# Mutating a minibinder against a type I restriction enzyme S subunit

The target is the S subunit of a type I restriction enzyme from Actinomycetes.

Target sequence: MNQGLAISKTKEQITDAGARLGKVVPPGTVLLSFKLSIGKVGIAEVPLYTNEAIAALPIKNDRVLDARYLMRSLQAMDLAGGSNRAAMGATLNKKSLAAVQISLPSLPEQRRIAAILDRTDALRTKRRQVLAHLDSLTQSIFHNTFGHASEWPTQRLDSLVADGDRINYGVVQPGDDTPGGVPLIRVSDLAAGTVNRANLKRIAPGIENSYARSRLRGNEILVSSVGSIGVIGLAGPDDVGSNIARAITRVPISDSTLRTYIACYLRTATPQRYFVSELRTVAQPTLNVGQLAATSVPVPPRDLQARFGDRLREVQAAAALVAHASQRDDELFASLQSRAFRGEL

Starting binder sequence: MSKINFIKILEIILDALDLVIEYVIEGKRKGKDPTFLLKIIYSLAAILAKVKDDFFLLFDNDDDDDDDDEDGEFFKLLIELFKKFIEEEEEE

Predicted complex (target, then binder):
């Protein structure tokens, strides 16, 4: 059906695009970012002003081109990335934008395509909101279970560490990615209290072997300690034998019930404020092993820790299912976009 | 089943998830045991995951138009039943 689909350049369908300093942009006008969030596209929902970094794209004839359809067409293009290089050259600007081609089916079809994409995008947004709410639920359950932390005696984090082990950071010089090598967990692989194993860097076994002290045993809380401080992840059985990057510090805790409690506690406001207060004003913020080791941890009764663990496992199981479906939403959106702009919907 | 009907079903399941999660978080539940509602949350998440898997299979094999035919009537009834369950929980 692509042979029957009308195609037009954007300059033929919109008035002069560009930044309109000092002018009010009416609701319904498509907006495009040239700078900070390059290539981001949206529609004005209220009257607003734009700056030099944001172009308003007013439509010449709304009986030929639907604004929401235009927005979705531009979003489907990777305007900021290299994949759009052949269509626009190397730079997103008024000249390259004017040369962008869009499919121009009938107005009813444009509206149908836009409506489907709008609902699918709303689905993706709702899923992200549900995941955020499940994380908030975890914190709500924590506070309802333990009350205020000041009720319980505190211990230093290092006093809770597994016998015969210690708190330590990871591989300083990991070398190049080595196919078939030992997996290396980086701060970017810590997500939602877990380790994302989809695309782990791998390092040469010879290099890894000199860093055996940070090789994971599966009983660790992982804490980001350079750059993005205080991101918490739990290592598990699937991580045994993996190593961690220098920016991650491992905290081995033998008892899984206590480990789960401590991991969730460390995400709460009090230890997070402590981590921030310990940082120096340097080019790269660092939380050293001694500062992490000195973290004050309230220790509630074991039965209370176990009840929390049971409830958390239920929340985490639900979150895993929702997160798995989130990848499917992205695939659905991409498939619908591809089919829509080829006329195959 | 139309593409828009499947999207509507997924949206309703997500709205139900959000509603139950917020209900557990809200102060109306202060001191109450969340175990039953956590099981409901898990069940909704499992249904969401299952519907997505089946949807991809149906969606890729079909060039169906967007309509509101009878294909979605079973899911519509299921969603109404779930809404009634939530309303009963709020009465307590």
């Amino acid at each position: 059906m692509n042979q029957g689909l009308a195609i037009s350049k954007t300059k033929e369908q919109i008035t002069d695009a560009g930044a309109r300093l000092g002018k009010v942009v009416p609701p319904g006008t498509v907006l495009l970012s040239f700078k900070l969030s390059i290539g981001k596209v949206g529609i004005a929902e209220v009257p607003l002003y734009t700056n030099e970094a944001i172009a308003a794209l007013p439509i010449k004839n709304d009986r030929v081109l639907d604004a929401r359809y235009l927005m979705r067409s531009l979003q489907a293009m990777d305007l900021a990335g290299g994949s759009n290089r052949a269509a626009m050259g190397a730079t997103l600007n008024k000249k390259s934008l004017a040369a962008v081609q869009i499919s121009l089916p009938s107005l009813p079809e444009q509206r149908r395509i836009a409506a489907i994409l709008d609902r699918t995008d709303a689905l993706r947004t709702k899923r992200r909101q549900v995941l955020a709410h499940l994380d908030s639920l975890t914190q709500s359950i924590f506070h309802n279970t333990f009350g205020h932390a000041s009720e319980w005696p505190t211990q230093r984090l290092d006093s809770l560490v597994a016998d015969g082990d210690r708190i330590n950071y990871g591989v300083v010089q990991p070398g190049d990615d080595t196919p078939g090598g030992v997996p290396l967990i980086r701060v970017s692989d810590l997500a939602a209290g877990t380790v994302n194993r989809a695309n782990l860097k791998r390092i040469a076994p010879g290099i890894e072997n000199s860093y055996a002290r940070s090789r994971l045993r599966g009983n660790e809380i992982l804490v980001s300690s350079v750059g993005s401080i205080g991101v918490i992840g739990l290592a598990g059985p699937d991580d045994v034998g993996s190593n961690i990057a220098r920016a991650i510090t491992r905290v081995p805790i033998s008892d899984s019930t206590l480990r789960t409690y401590i991991a969730c506690y460390l995400r709460t406001a009090t230890p997070q404020r402590y981590f921030v207060s310990e940082l120096r004003t340097v080019a790269q913020p660092t939380l050293n092993v001694g500062q992490l080791a000195a973290t004050s941890v309230p220790v509630p009764p074991r039965d209370l820790q176990a009840r929390f663990g049971d409830r958390l496992r239920e929340v985490q199981a639900a979150a895993a299912l929702v997160a798995h479906a989130s990848q499917r939403d992205d695939e659905l959106f991409a498939s619908l976009q591809s089919r829509a702009f080829r006329g195959e919907l | 089943m139309s593409k828009i009907n499947f999207i509507k079903i997924l949206e309703i399941i997500l709205d139900a998830l959000d509603l139950v999660i917020e209900y557990v978080i809200e102060g109306k539940r202060k001191g109450k045991d969340p175990t039953f509602l956590l099981k409901i949350i898990y069940s909704l998440a499992a249904i969401l995951a299952k519907v997505k898997d089946d949807f991809f299979l149906l969606f890729d094999n079909d060039d169906d138009d967007d309509d509101d035919d009878e294909d979605g009537e079973f899911f519509k009834l299921l969603i109404e039943l779930f809404k009634k369950f939530i309303e009963e929980e709020e009465e307590e």

Every structure and every effect on binding described here comes from computation, not from experiment.

Mutant 1. Lysine in place of the binder's Ile21 is predicted to be unfavorable for binding. The isoleucine, on the first helix, packs against the target's His133, Leu134 and Leu137. Lysine gives up these contacts for a hydrogen bond to the target's Ser136, and the binder shifts, with its Leu10 and Leu14 leaving the target's Leu123. A charged group is probably a poor exchange for nonpolar packing here. The starting design remains the current lead.

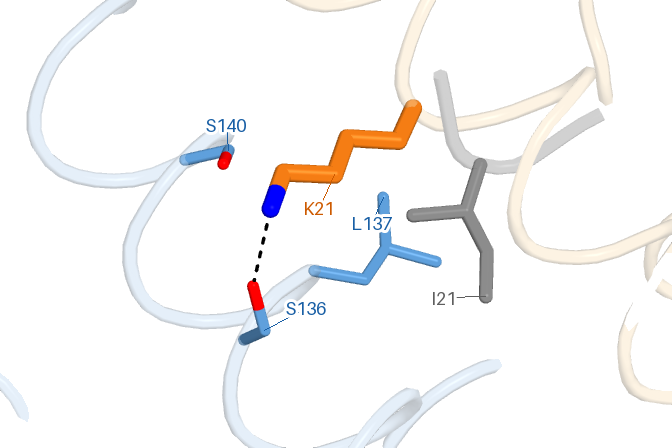
Lysine (orange) in place of Ile21 (gray) near the target's Ser136, Leu137 and Ser140 (blue), with the old binder laid onto the new pose. These views use one predicted model apiece and draw its polar contacts as dashes; only those that persist from model to model count as bonds in the text.

Mutant 2. Swapping in aspartate for Lys8, on the first helix, is expected to leave a far weaker binder. The lysine rests against the target's Arg119, whereas the mutant cannot be placed on the target with confidence. An acid might seem a natural partner for arginine, and the contacts do not explain the loss, although aspartate is short and a poor helix former. Lys8 stays.

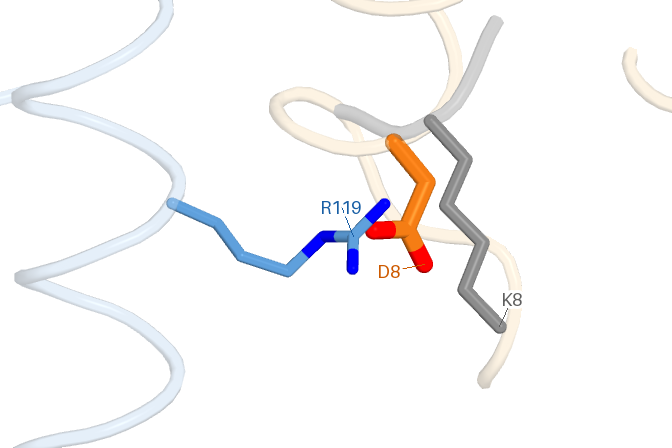
Aspartate in place of Lys8 beside the target's Arg119, with the mutant laid onto the earlier design's pose.

Mutant 3. If methionine replaces Lys3, near the start of the first helix, the binder is predicted to bind more strongly. The lysine holds a positive charge close to the target's Arg339, while methionine is uncharged and packs against the target's Leu336. The gain plausibly comes from trading repulsion for a hydrophobic contact. This mutant becomes the current lead.

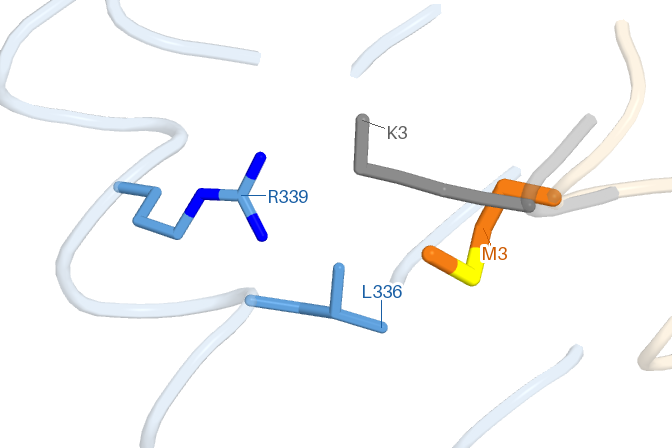
Methionine in place of Lys3, with the target's Leu336 and Arg339.

Mutant 4. With serine in place of Lys52, on the second helix, the binder outperforms the current lead in predicted binding. The lysine lies along the target's Arg328 and forms a salt bridge with Asp329, but also approaches the like charge of Arg127. Serine hydrogen-bonds to that same Arg127 and fits against Ala325, while the binder's Asp53 gains a hydrogen bond to the target's His324. Relieving the repulsion appears to be worth more than the salt bridge. Ser52 joins Met3 in the current lead.

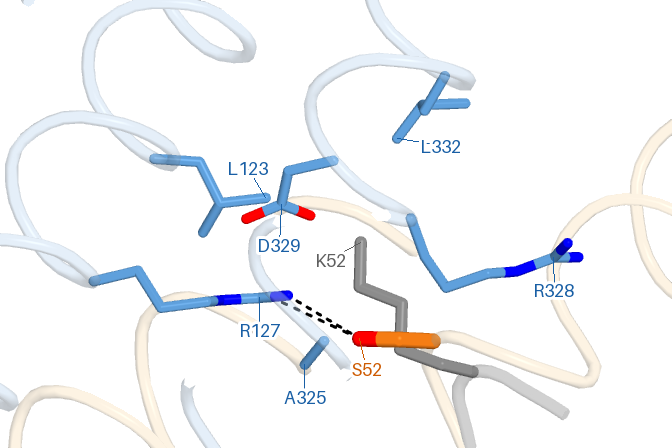
Serine in place of Lys52 among the target's Arg127, Ala325, Arg328 and Asp329.

Mutant 5. Valine in place of Ile7, phenylalanine in place of Leu38 and glutamate in place of Asp53 together probably make no real difference to predicted affinity. Valine keeps the isoleucine's contact with the target's Arg119. Phenylalanine, on the second helix, extends beyond the target's Arg311 to Leu137, Ile141 and Val315, and glutamate preserves the bonds to its His324 and Arg328. However, the binder's Met3, Ile4 and Lys28 lose contacts, so gains and losses may cancel. None of these mutations is kept.

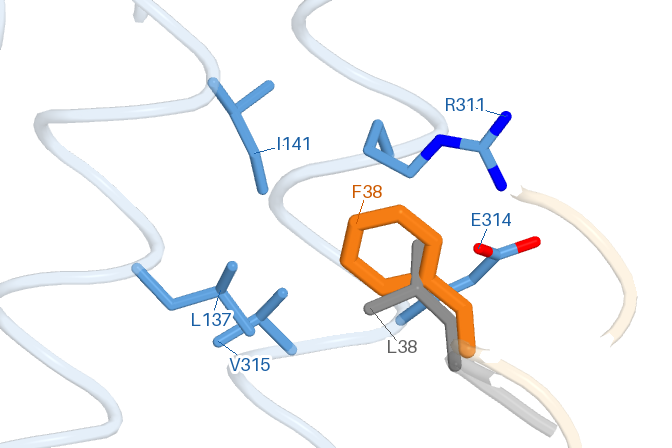
Phenylalanine in place of Leu38, with the target's Leu137, Ile141, Arg311 and Val315.

Mutant 6. The computed effect of tyrosine in place of Ala45 is strongly unfavorable for binding. The alanine, midway along the second helix, sits against the target's Ala318 and Leu321. With tyrosine, no reliable bound arrangement emerges. The likely reason is that the helices approach too closely here to admit an aromatic ring. Ala45 stays.

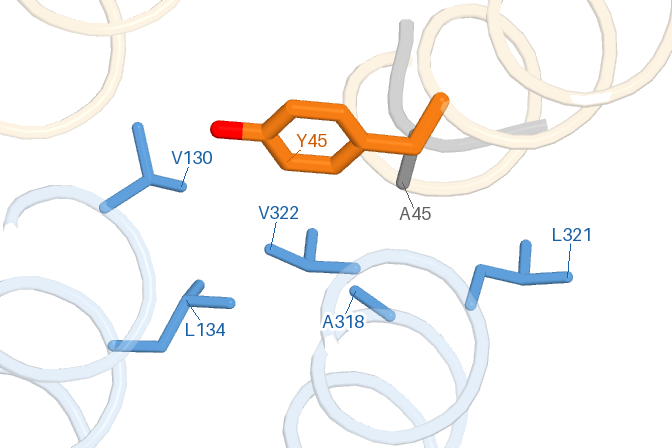
Tyrosine in place of Ala45, with the target's Ala318, Leu321 and Val322.

Mutant 7. Swapping in valine for Met3, isoleucine for Leu17 and lysine for Leu48 is expected to leave a much weaker binder. Valine still touches the target's Ile116 and Leu336 but misses Leu345, and isoleucine keeps the contact with its Val130. Lysine, on the second helix, gains a salt bridge to the target's Asp329 but loses the leucine's packing against Arg127 and Val322. A charge in this partly nonpolar site is a reasonable suspect, though no mutant tests it alone. The current lead is unchanged.

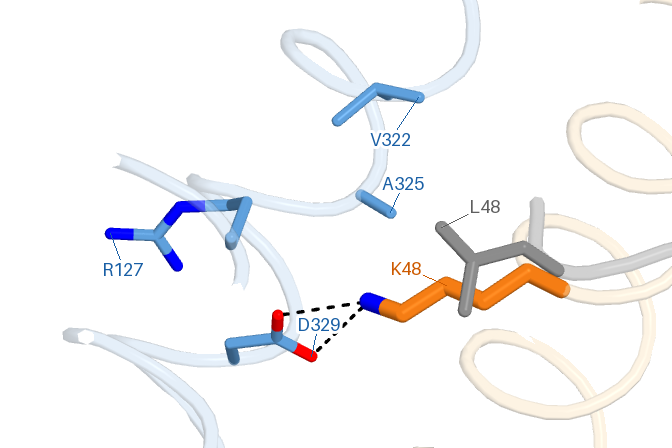
Lysine in place of Leu48, with the target's Arg127, Val322, Ala325 and Asp329.

Mutant 8. If isoleucine replaces Pro34, at the start of the second helix, the binder is predicted to bind about as strongly as before. Both residues touch the target's Arg311, and isoleucine also reaches Ile141. This added nonpolar contact seems to count for little by itself, and the mutant is set aside.

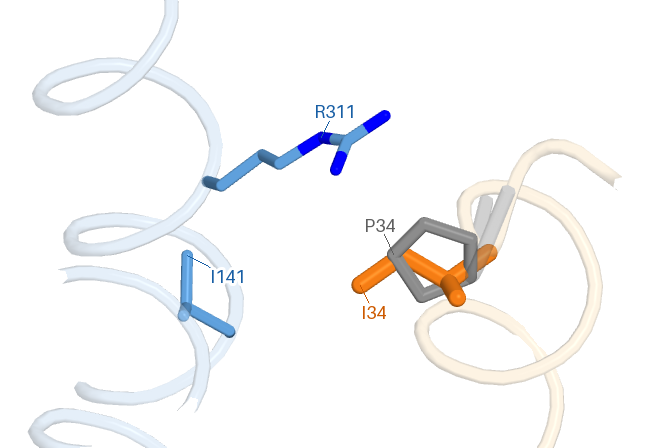
Isoleucine in place of Pro34, with the target's Ile141 and Arg311.

Mutant 9. With phenylalanine in place of Leu14, on the first helix, the binder roughly matches the current lead in modelled binding. Either side chain packs against the target's Leu123, Lys126, Arg127 and Val130, while the binder's Ser52 switches its hydrogen bond from the target's Arg127 to Asp329. The site apparently accepts a ring without rewarding it. Leu14 stays.

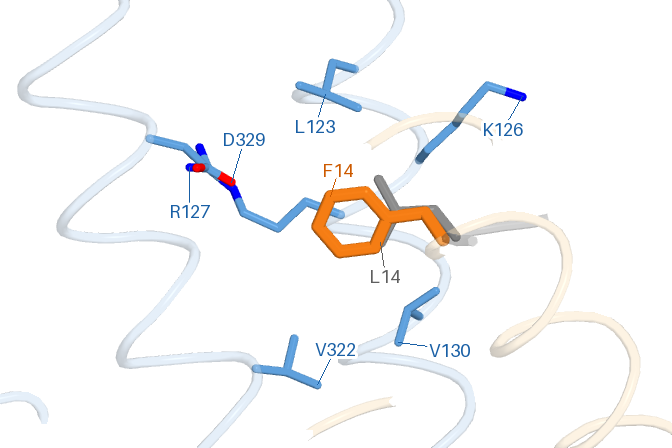
Phenylalanine in place of Leu14 among the target's Leu123, Lys126, Arg127 and Val130.

Mutant 10. Glutamine in place of Ile7, aspartate in place of Lys28 and isoleucine in place of Pro34 together probably bring a gain in predicted affinity. Glutamine retains the contact with the target's Arg119, reaches Leu123 and hydrogen-bonds to Thr120. Further along the first helix, Lys28 merely rests on the target's Ser140 and Asn144, whereas aspartate hydrogen-bonds to Asn144. Ile34 again adds the target's Ile141. Since that mutation is neutral alone, the new hydrogen bonds are the likelier source of the gain, but their shares cannot be separated. All three mutations enter the current lead.

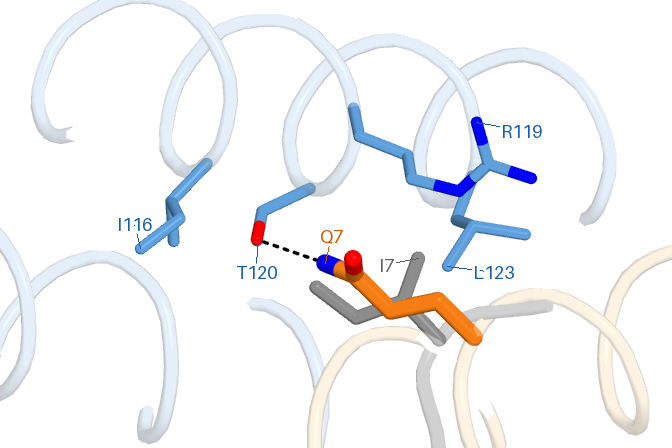
Glutamine in place of Ile7, with the target's Ile116, Arg119, Thr120 and Leu123.

Mutant 11. Serine in place of Asp33, in the loop between the binder's helices, is predicted to be neutral for binding. The aspartate pairs with the target's Arg311 in the starting design but has no lasting contact in the current lead, and serine makes none either. There is presumably little to lose or gain, and Asp33 stays.

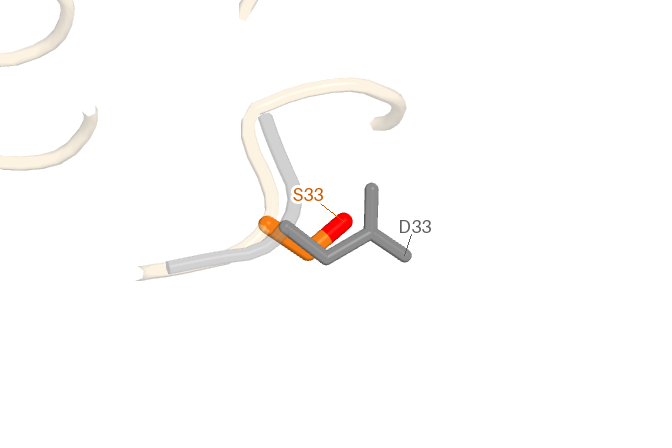
Serine in place of Asp33, with no target residue near enough to be drawn.

Mutant 12. Swapping in isoleucine for Leu14, phenylalanine for Leu38 and arginine for Lys39 is expected to leave a weaker binder. Isoleucine keeps the target's Lys126 and Arg127 but loses Val130. Phenylalanine adds the target's Ile141 and Val315, while the binder's Ile34 loses its own contact with Ile141. Lys39 only grazes the target's Glu314, and arginine finds no consistent partner. The binder's Phe59 also leaves the target's Leu332 and Leu336. Lost packing may outweigh the new contacts, but no single mutation can be blamed, and none is kept.

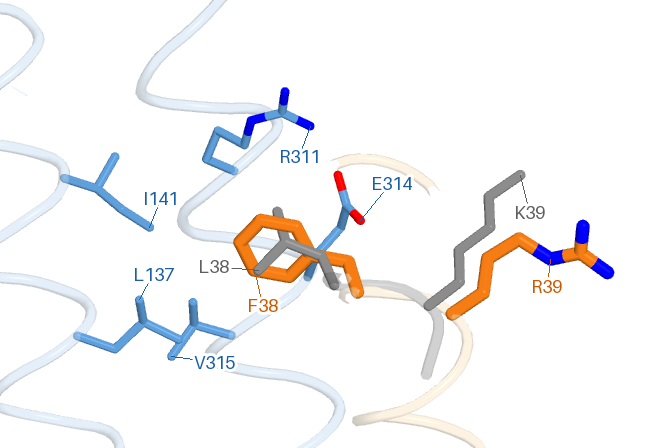
Phenylalanine in place of Leu38 and arginine in place of Lys39, with the target's Ile141, Arg311, Glu314 and Val315.

Mutant 13. If glutamate alone replaces Asp53, on the second helix, the binder is predicted to bind about as strongly. The longer acid keeps the salt bridge to the target's Arg328 but loses the hydrogen bond and packing with His324. This suggests that the charge pairing matters more than the histidine contact. Asp53 stays.

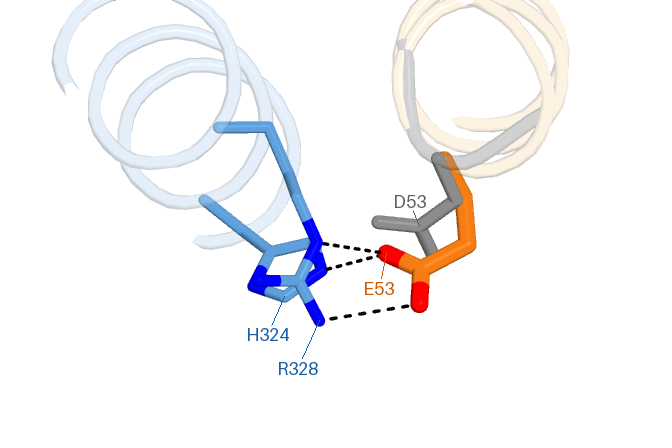
Glutamate in place of Asp53, with the target's His324 and Arg328.

Mutant 14. With glutamine in place of Ala49, also on the second helix, the binder about equals the current lead in computed binding. Both residues touch the target's Leu321. Glutamine also packs against the target's His324, but the binder's Asp53 stops doing so, so one contact may simply replace another. Ala49 stays.

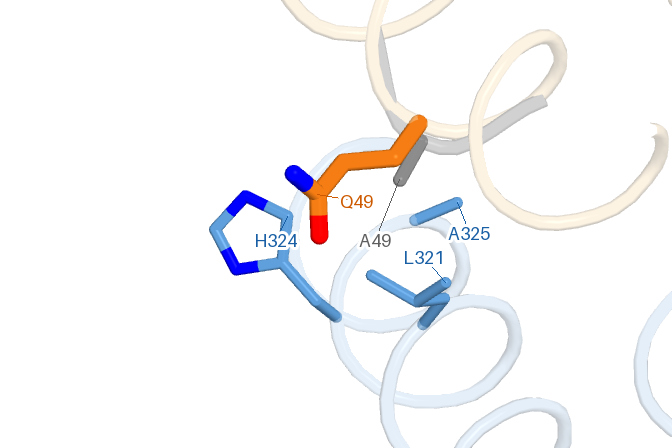
Glutamine in place of Ala49, with the target's Leu321, His324 and Ala325.

The best design overall is mutant 10, which carries Met3, Gln7, Asp28, Ile34 and Ser52. It has a confidently modelled interface and is predicted to bind far better than the starting design.

Final binder sequence: MSMINFQKILEIILDALDLVIEYVIEGDRKGKDITFLLKIIYSLAAILAKVSDDFFLLFDNDDDDDDDDEDGEFFKLLIELFKKFIEEEEEE

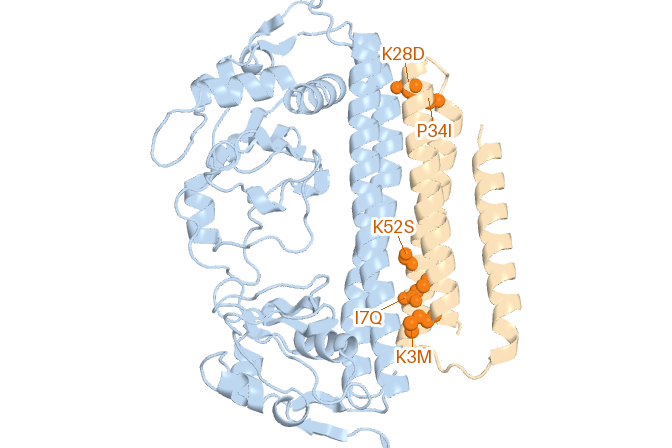
The final complex, with the target in pale blue, the binder in pale orange and the side chains that differ from the start as orange spheres.

Against this target, the predictions favor two helices with a largely nonpolar binding face. On the binder's first helix, Met3 meets the target's Ile116 and Leu336, and Leu10, Leu14, Leu17, Ile21, Val24 and Ile25 cover the stretch from its Leu123 to Leu137. On the second, Tyr42, Ala45, Leu48, Phe55, Phe56 and Phe59 follow the target from Ala317 to Leu336, and position 45 appears to need a small side chain.

Polar binder residues suit sites where they find partners: Glu11, Asp15 and an acid at 53 pair with the target's Arg119, Lys126 and Arg328, and Ser52 bonds to its Arg127. Gln7 and Asp28, which bond to the target's Thr120 and Asn144, are favored as tested together with Ile34. The predictions argue against lysine at binder positions 3 and 52, close to target arginines, and against lysine at 21, aspartate at 8, tyrosine at 45 and, less certainly, lysine at 48. Larger side chains at 14, 38 and 49 show no predicted advantage in the mutants tried.